# Substitutions in a minibinder against condensin complex subunit 1

The target was condensin complex subunit 1 from Toxocara canis.

Target sequence: MRSAVLTAFVEIVLEVYKGNLPEGSHRRARDKLLLCLQDHIVDVNAVVRSRALQLWTRLARCAQIPLAFIHNGLIRDAGCRLLDKSVNVRKNAAVFLATFLEFNPFGPSVYFYVA

Starting binder sequence: MFSLAKILFEVMMEDDDPDNLEEELEEARALYELFIEALLKAGLSPEEIDEILEEDVEFLEEIMKENPDDENAQIAAEELIKLIRAFKREVRSR

Predicted starting complex, target first:
Amino acid sequence: MRSAVLTAFVEIVLEVYKGNLPEGSHRRARDKLLLCLQDHIVDVNAVVRSRALQLWTRLARCAQIPLAFIHNGLIRDAGCRLLDKSVNVRKNAAVFLATFLEFNPFGPSVYFYVA
Amino acid sequence: MFSLAKILFEVMMEDDDPDNLEEELEEARALYELFIEALLKAGLSPEEIDEILEEDVEFLEEIMKENPDDENAQIAAEELIKLIRAFKREVRSR
Repeated sequence: MRSAVLTAFVEIVLEVYKGNLPEGSHRRARDKLLLCLQDHIVDVNAVVRSRALQLWTRLARCAQIPLAFIHNGLIRDAGCRLLDKSVNVRKNAAVFLATFLEFNPFGPSVYFYVA
Repeated sequence: MFSLAKILFEVMMEDDDPDNLEEELEEARALYELFIEALLKAGLSPEEIDEILEEDVEFLEEIMKENPDDENAQIAAEELIKLIRAFKREVRSR
């Protein structure tokens, strides 16, 4: 049930990115949904951590990650999961980081001074 | 906490302009429609979805109990509860 709710949050975020909803206040809801997803990269439940990284991978492939998330440590949090106790979390962390670098080539290197 | 109600409540409380309430509720309706569609596609039963929506109502009811003197919080929570309960009725009728 918790994983299905996270999946539903990502579907909402993708619809906002597509412009199917009015801009403005939907951007604020989008950003709060993304914060929720980021917070669960370090969830106590490994299934939730693994799923959160899968969903961030999908976002990295389909949408530009807002600068604020690079600033608030998204890449650091995912990097720490490369040493996670769970093999699935380790795998999904590696996939996310590789996907992020492929689809956001100017993200971390351009924003090093602000991270 | 995985609560769409919490997110929407926070968005509504960040906006001090009461003239935006109707627009904010229509935006919340659109987001709840997408939320329910996504839960159905994920394979959740109407009963499981109803339970998730009930948790959202309970969150808002607790906000109202914790903030009895905050008129803006009372209005935002009450209107979101009405919205969510309409969706609960729709889901239960499936």

All structures and binding outcomes described here were computed, and none was checked by experiment.

Mutant 1. In p.Glu27Tyr/p.Ala38Trp, both substitutions lay in the binder's second helix. Glu27 had hydrogen-bonded to target Ser25 and touched His26, while Ala38 had rested against target Ala8 and Glu11. The pair was predicted to be unfavorable for binding. Tyr27 reached target Leu21 and Ala29 but lacked the hydrogen bond, and Trp38 found no new partners. The lost bond may have mattered, although neither substitution was tested alone.

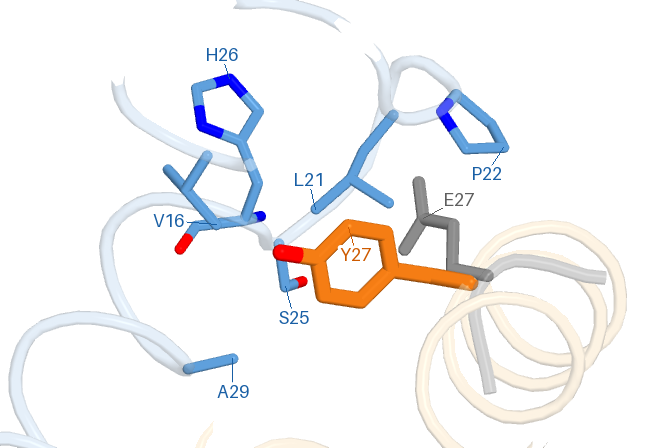
The p.Glu27Tyr site, with the old side chain in gray, the new one in orange, and target residues including Leu21, Ser25, His26 and Ala29 in blue. Here and below, any dashes link polar atoms that lie close in one sampled model; the text counts only contacts that most of the models share.

Mutant 2. The substitution p.Ala42Gln lengthened a second-helix residue that had only grazed target Ala4. Predicted affinity was higher than that of the starting design, and this mutant became the parent sequence. Gln42 lay against target Ala4 and Thr7 and hydrogen-bonded to the Ala4 backbone. Its amide probably supplied an anchor that a methyl group could not.

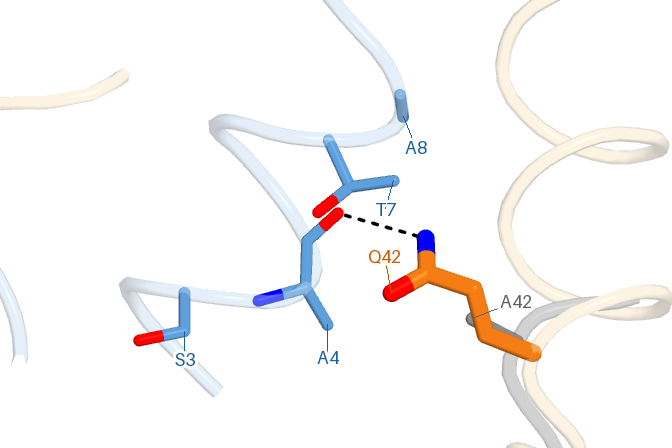
The p.Ala42Gln site with target Ser3, Ala4, Thr7 and Ala8.

Mutant 3. In p.Leu44Phe, an aromatic ring replaced a loop leucine that had touched target Ala4. The computed effect on affinity was detrimental. Phe44 added target Met1, but binder Leu4 lost target Ile12 and binder Ile52 lost target Val5. The ring may have disturbed packing elsewhere.

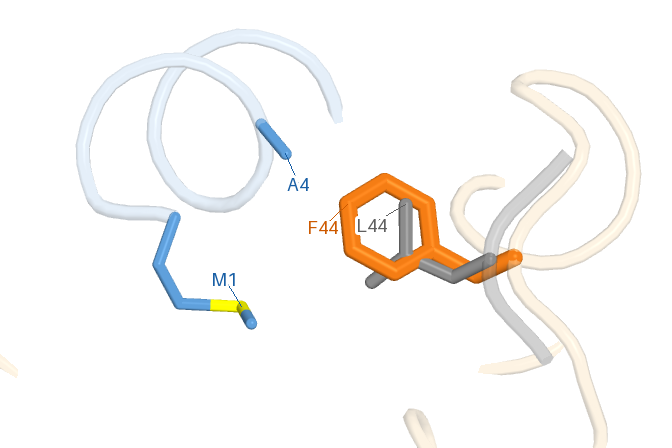
The p.Leu44Phe site with target Met1 and Ala4.

Mutant 4. The pair p.Leu34Tyr/p.Ile52Val altered the second and third helices. Leu34 had contacted target Glu15 and Leu21, and Ile52 target Met1 and Val5. The change was modelled as unfavorable for binding. Both new residues kept the same partners, so the contacts did not explain the decline.

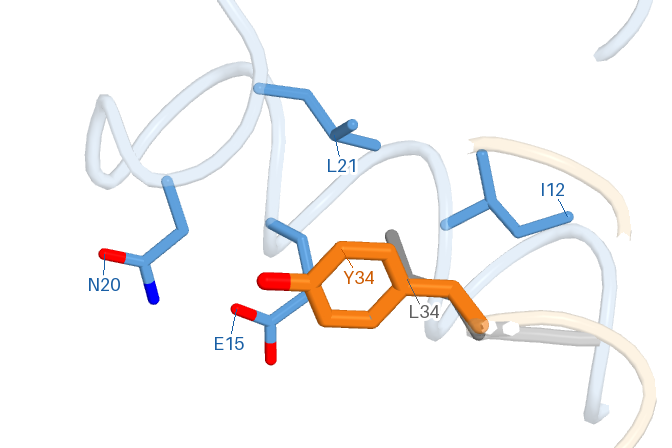
The p.Leu34Tyr site with target Ile12, Glu15, Asn20 and Leu21.

Mutant 5. With p.Ala38Ser, a hydroxyl was added to the side chain facing target Ala8 and Glu11. Predicted affinity was about that of the parent sequence, which was retained. Ser38 hydrogen-bonded to target Glu11, while binder Leu39 lost contact with target Ala8. Gain and loss may have cancelled.

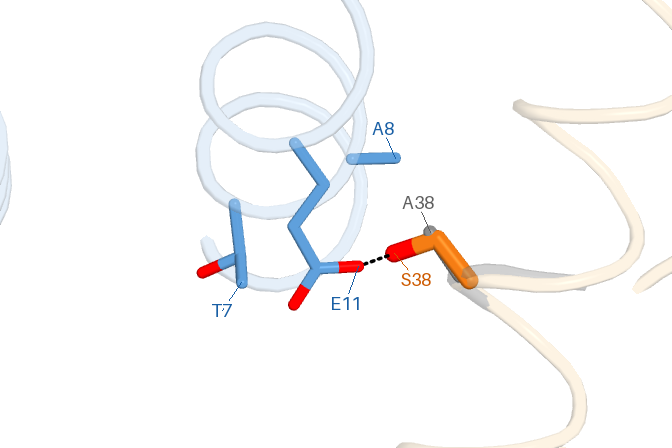
The p.Ala38Ser site with target Thr7, Ala8 and Glu11.

Mutant 6. In p.Leu39Trp/p.Gln42Tyr, two aromatic residues entered the second helix. Leu39 had covered target Ala4 and Ala8, and Gln42 had touched target Thr7 and bonded to the Ala4 backbone. The expected effect on affinity was severely detrimental. No reliable bound arrangement emerged. The rings were perhaps too bulky for this closely approached target helix, though their separate effects remained unknown.

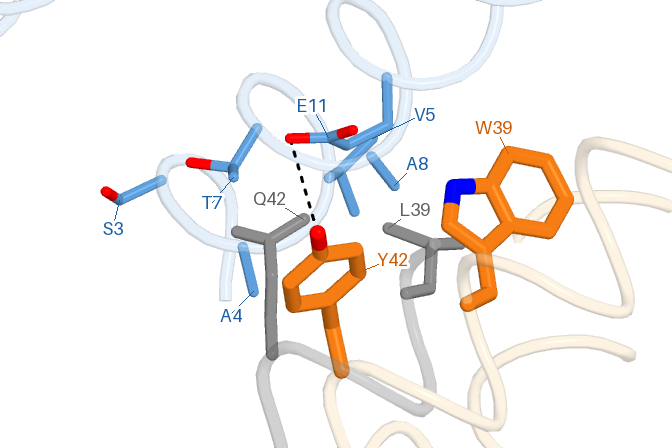
The p.Leu39Trp/p.Gln42Tyr sites with target residues including Ala4, Val5, Thr7 and Ala8.

Mutant 7. The pair p.Phe35Ile/p.Ile52Asp changed two hydrophobic residues. Phe35, in the second helix, had spanned target Val5, Ala8, Phe9 and Ile12, while Ile52 had met target Met1 and Val5. The combination was predicted to be strongly unfavorable for binding. Ile35 retained only target Ala8 and Phe9, Asp52 scarcely reached its neighbors, and contacts elsewhere shifted. Reduced nonpolar coverage and a carboxylate beside hydrophobic groups were both plausible causes.

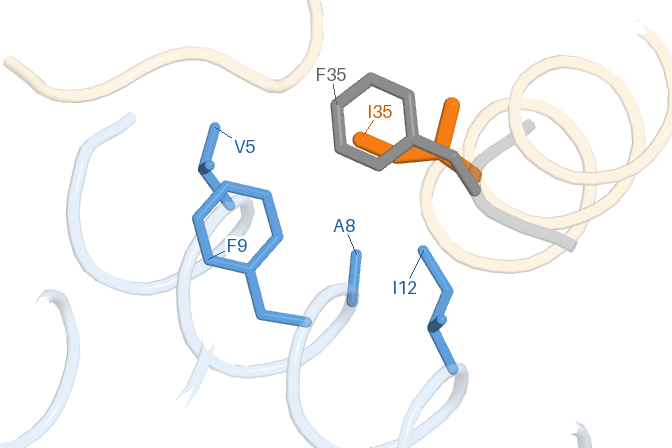
The p.Phe35Ile site with target Val5, Ala8, Phe9 and Ile12.

Mutant 8. In p.Val11Asp/p.Leu39Glu, acids replaced first-helix Val11, which had nestled among target Ser25, Arg28, Ala29 and Lys32, and Leu39, which had faced target Ala4 and Ala8. Computed affinity was far lower than that of the parent sequence. The binder could not be placed with confidence. Burying charge at either site probably cost more in lost hydration than nearby basic residues could repay.

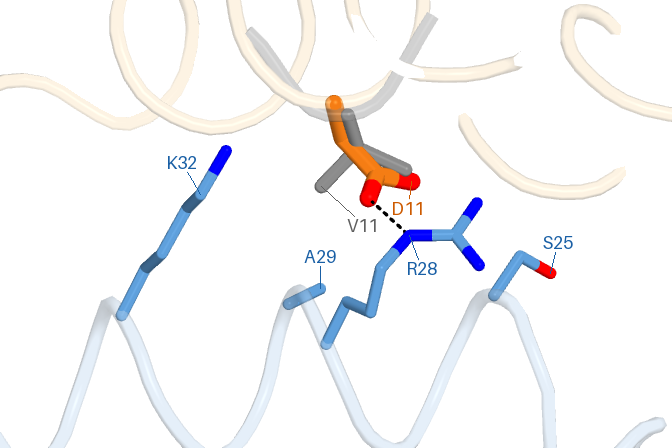
The p.Val11Asp site with target Ser25, Arg28, Ala29 and Lys32.

Mutant 9. The substitution p.Phe2Ala removed a ring from the binder's N-terminal loop that had touched target Arg2, Val5, Leu6, Phe9, Cys36 and His40. The predicted effect on affinity was beneficial, and the mutant became the parent sequence. Ala2 kept only target Val5, and binder Leu4 lost target Ile12. These reduced contacts did not account for the gain; the ring may have fitted less comfortably than its many neighbors suggested.

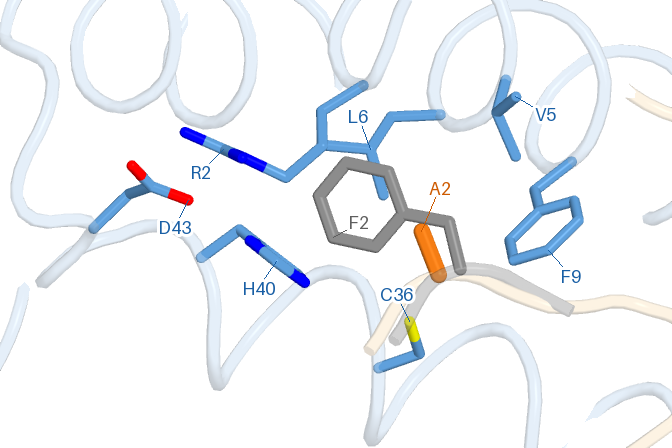
The p.Phe2Ala site with target residues including Arg2, Val5, Leu6, Phe9, Cys36 and His40.

Mutant 10. In p.Ala38Tyr, a phenolic side chain replaced the methyl beside target Ala8 and Glu11. It was modelled as roughly neutral for binding and was not kept. Tyr38 preserved both contacts and hydrogen-bonded to target Glu15. Competition from water may have left that bond with little net value.

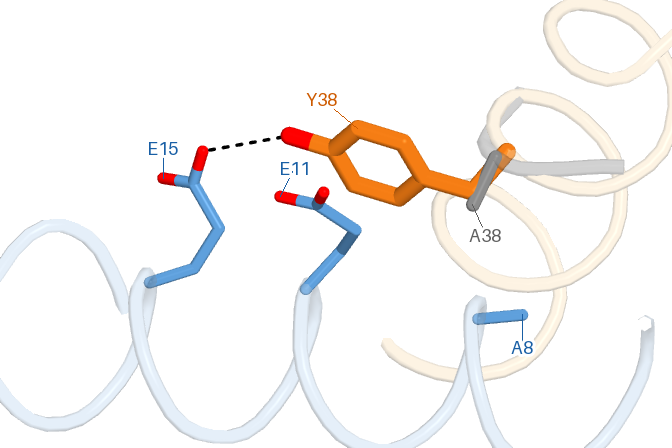
The p.Ala38Tyr site with target Ala8, Glu11 and Glu15.

Mutant 11. The pair p.Glu10Lys/p.Glu48Phe removed two acids. Glu10, in the first helix, had formed a salt bridge with target Lys32, and Glu48, in the third, had touched target Met1. Predicted affinity fell below that of the parent sequence. Both new residues kept their neighbors and binder Glu55 reached target Met1, but the salt bridge was gone. Opposing two lysines was the likelier cause, although Phe48 could not be excluded.

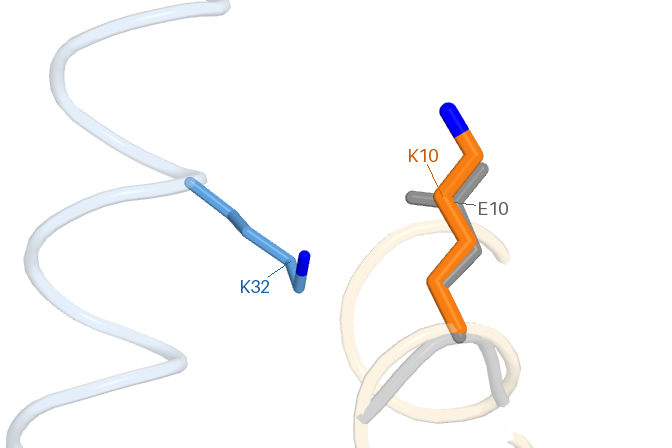
The p.Glu10Lys site with target Lys32.

Mutant 12. With p.Leu4His, an imidazole replaced a first-helix side chain lying against target Phe9. The modelled effect on affinity was detrimental. His4 kept that contact, but binder Ile7 lost target Ala29 and binder Leu34 lost target Glu15. A polar ring probably suited this hydrophobic surface less well than leucine.

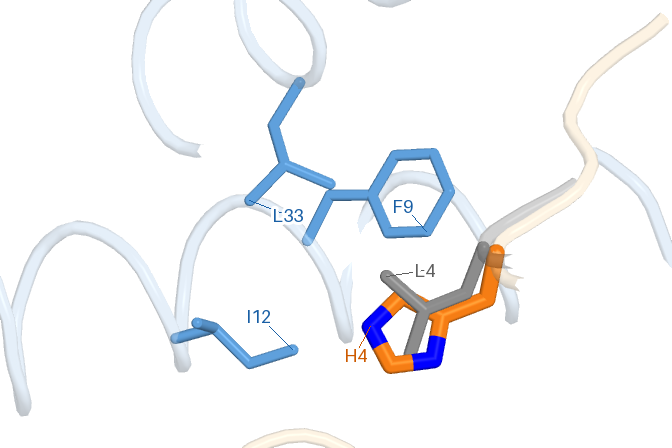
The p.Leu4His site with target Phe9, Ile12 and Leu33.

Mutant 13. The pair p.Met1Ser/p.Ala76Val changed the binder's first residue, which had brushed target Cys36 and His40, and a fourth-helix alanine without persistent target contact. It was predicted to be favorable for binding, and both substitutions entered the parent sequence. Neither new residue gained a partner. Binder Leu31 met target Tyr17, while binder Ile7 lacked its contact with target Ala29, and binder Glu27 lost its bond to target Ser25 and its packing against His26. The benefit may have been indirect and could not be assigned to either substitution.

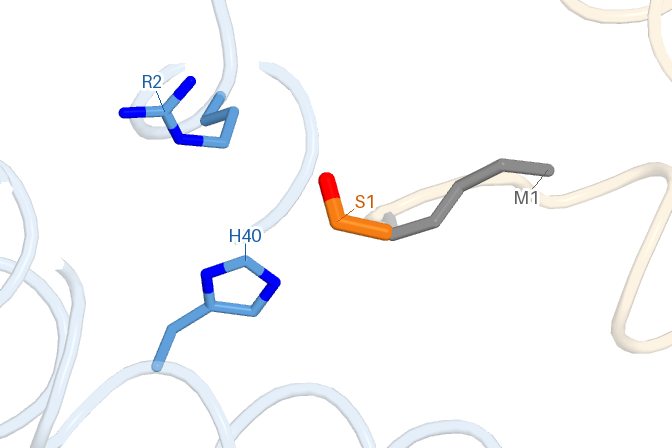
The p.Met1Ser site with target Arg2 and His40.

Mutant 14. In p.Phe35Arg/p.Leu44Phe, the ring spanning target Val5, Ala8, Phe9 and Ile12 was replaced, along with the loop leucine beside target Ala4. Expected affinity was far below that of the parent sequence. No dependable complex was obtained. Because p.Leu44Phe alone had done less harm in an earlier background, a charge in the hydrophobic patch probably contributed much of the loss.

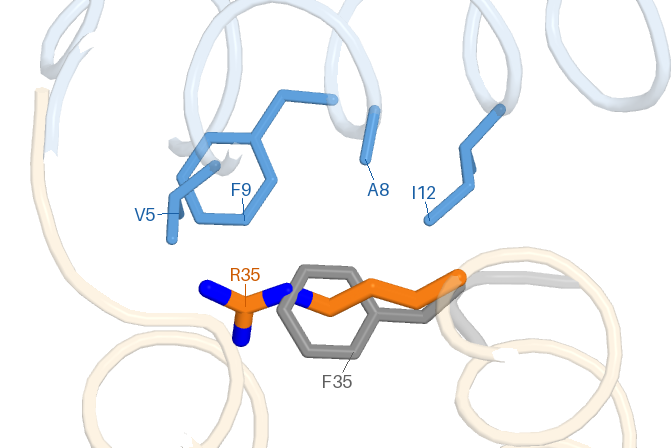
The p.Phe35Arg substitution laid onto the earlier design's pose, with target Val5, Ala8, Phe9 and Ile12.

Mutant 15. The substitution p.Ala38Lys put a basic residue where alanine had touched target Ala8 and Glu11. Essentially no effect on affinity was predicted, and the parent sequence stood. Lys38 added a salt bridge to target Glu15, and binder Leu34 gained target Ile12, Glu15 and Val16. As with serine and tyrosine, an extra polar interaction brought no evident benefit, suggesting a tolerant, partly solvated site.

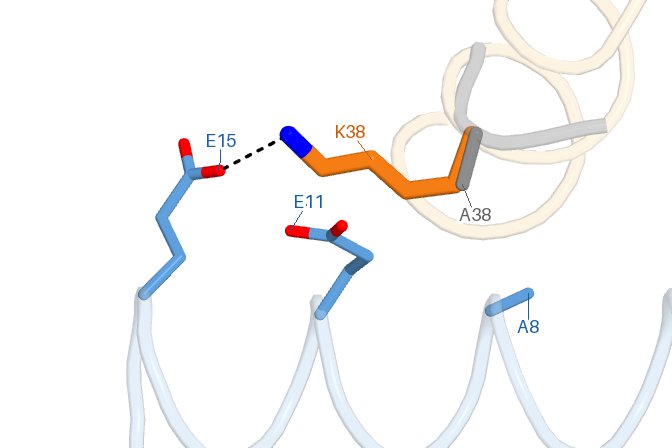
The p.Ala38Lys site with target Ala8, Glu11 and Glu15.

Mutant 16. The pair p.Leu4His/p.Leu44Ile replaced the leucines touching target Phe9 and Ala4, respectively. It was computed to be strongly unfavorable for binding. Both contacts persisted, and binder Glu27 regained its bond to target Ser25 and its packing against His26, so the contacts offered no explanation. The loss exceeded that of p.Leu4His alone, hinting that a β-branched residue fitted position 44 poorly, although the parent sequence had changed in between.

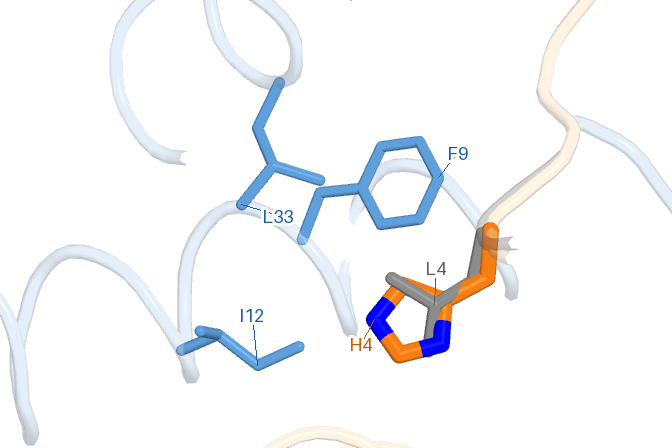
The p.Leu4His site in the double mutant, with target Phe9, Ile12 and Leu33.

Mutant 17. In p.Met64Ala, a third-helix residue with no lasting target contact was shortened. Predicted affinity was about the same as that of the parent sequence, which was kept. Ala64 likewise did not engage the target, and distance from the interface probably explained the indifference.

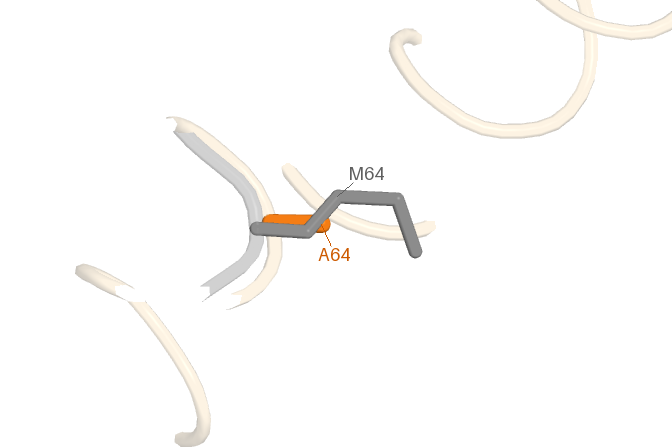
The p.Met64Ala site, with no target residue near enough to be drawn.

The best design was mutant 13, which carried p.Met1Ser/p.Phe2Ala/p.Ala42Gln/p.Ala76Val. Its interface was modelled with confidence, and its predicted binding was far better than that of the starting design.

Final binder sequence: SASLAKILFEVMMEDDDPDNLEEELEEARALYELFIEALLKQGLSPEEIDEILEEDVEFLEEIMKENPDDENAQIVAEELIKLIRAFKREVRSR

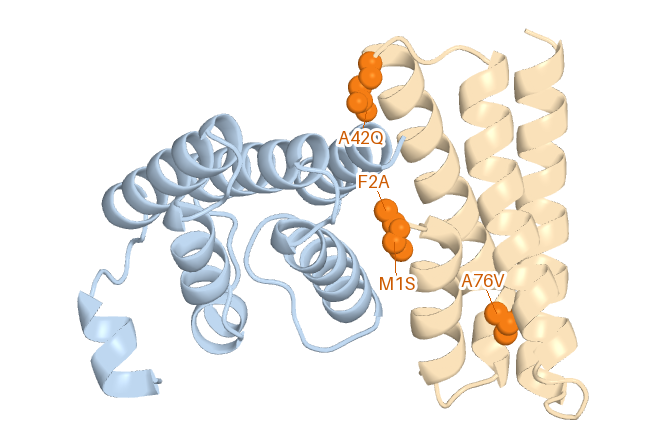
The final complex, with the target in pale blue, the binder in pale orange, and side chains that differ from the start as orange spheres.

Overall, the predictions favored nonpolar coverage of the target's N-terminal helix. Binder Phe35 spread an aromatic ring across target Val5, Ala8, Phe9 and Ile12, supported by the binder's aliphatic Leu4, Ile7, Leu39, Leu44 and Ile52. Binder Gln42 added a hydrogen bond to the backbone of target Ala4. On the neighboring target helix, binder Val11 provided compact packing, while binder Glu10 paired with target Lys32 and binder Glu14 with target Arg28 and Lys32. Alanine was preferred to phenylalanine at binder position 2, whereas position 38 accepted small, aromatic or basic residues without benefit.

The predictions disfavored histidine at binder position 4 and phenylalanine at 44. On the less direct evidence of paired substitutions, they also argued against charge at 11, 35, 39 or 52, a smaller side chain at 35, large rings at 39 and 42, and charge reversal at 10.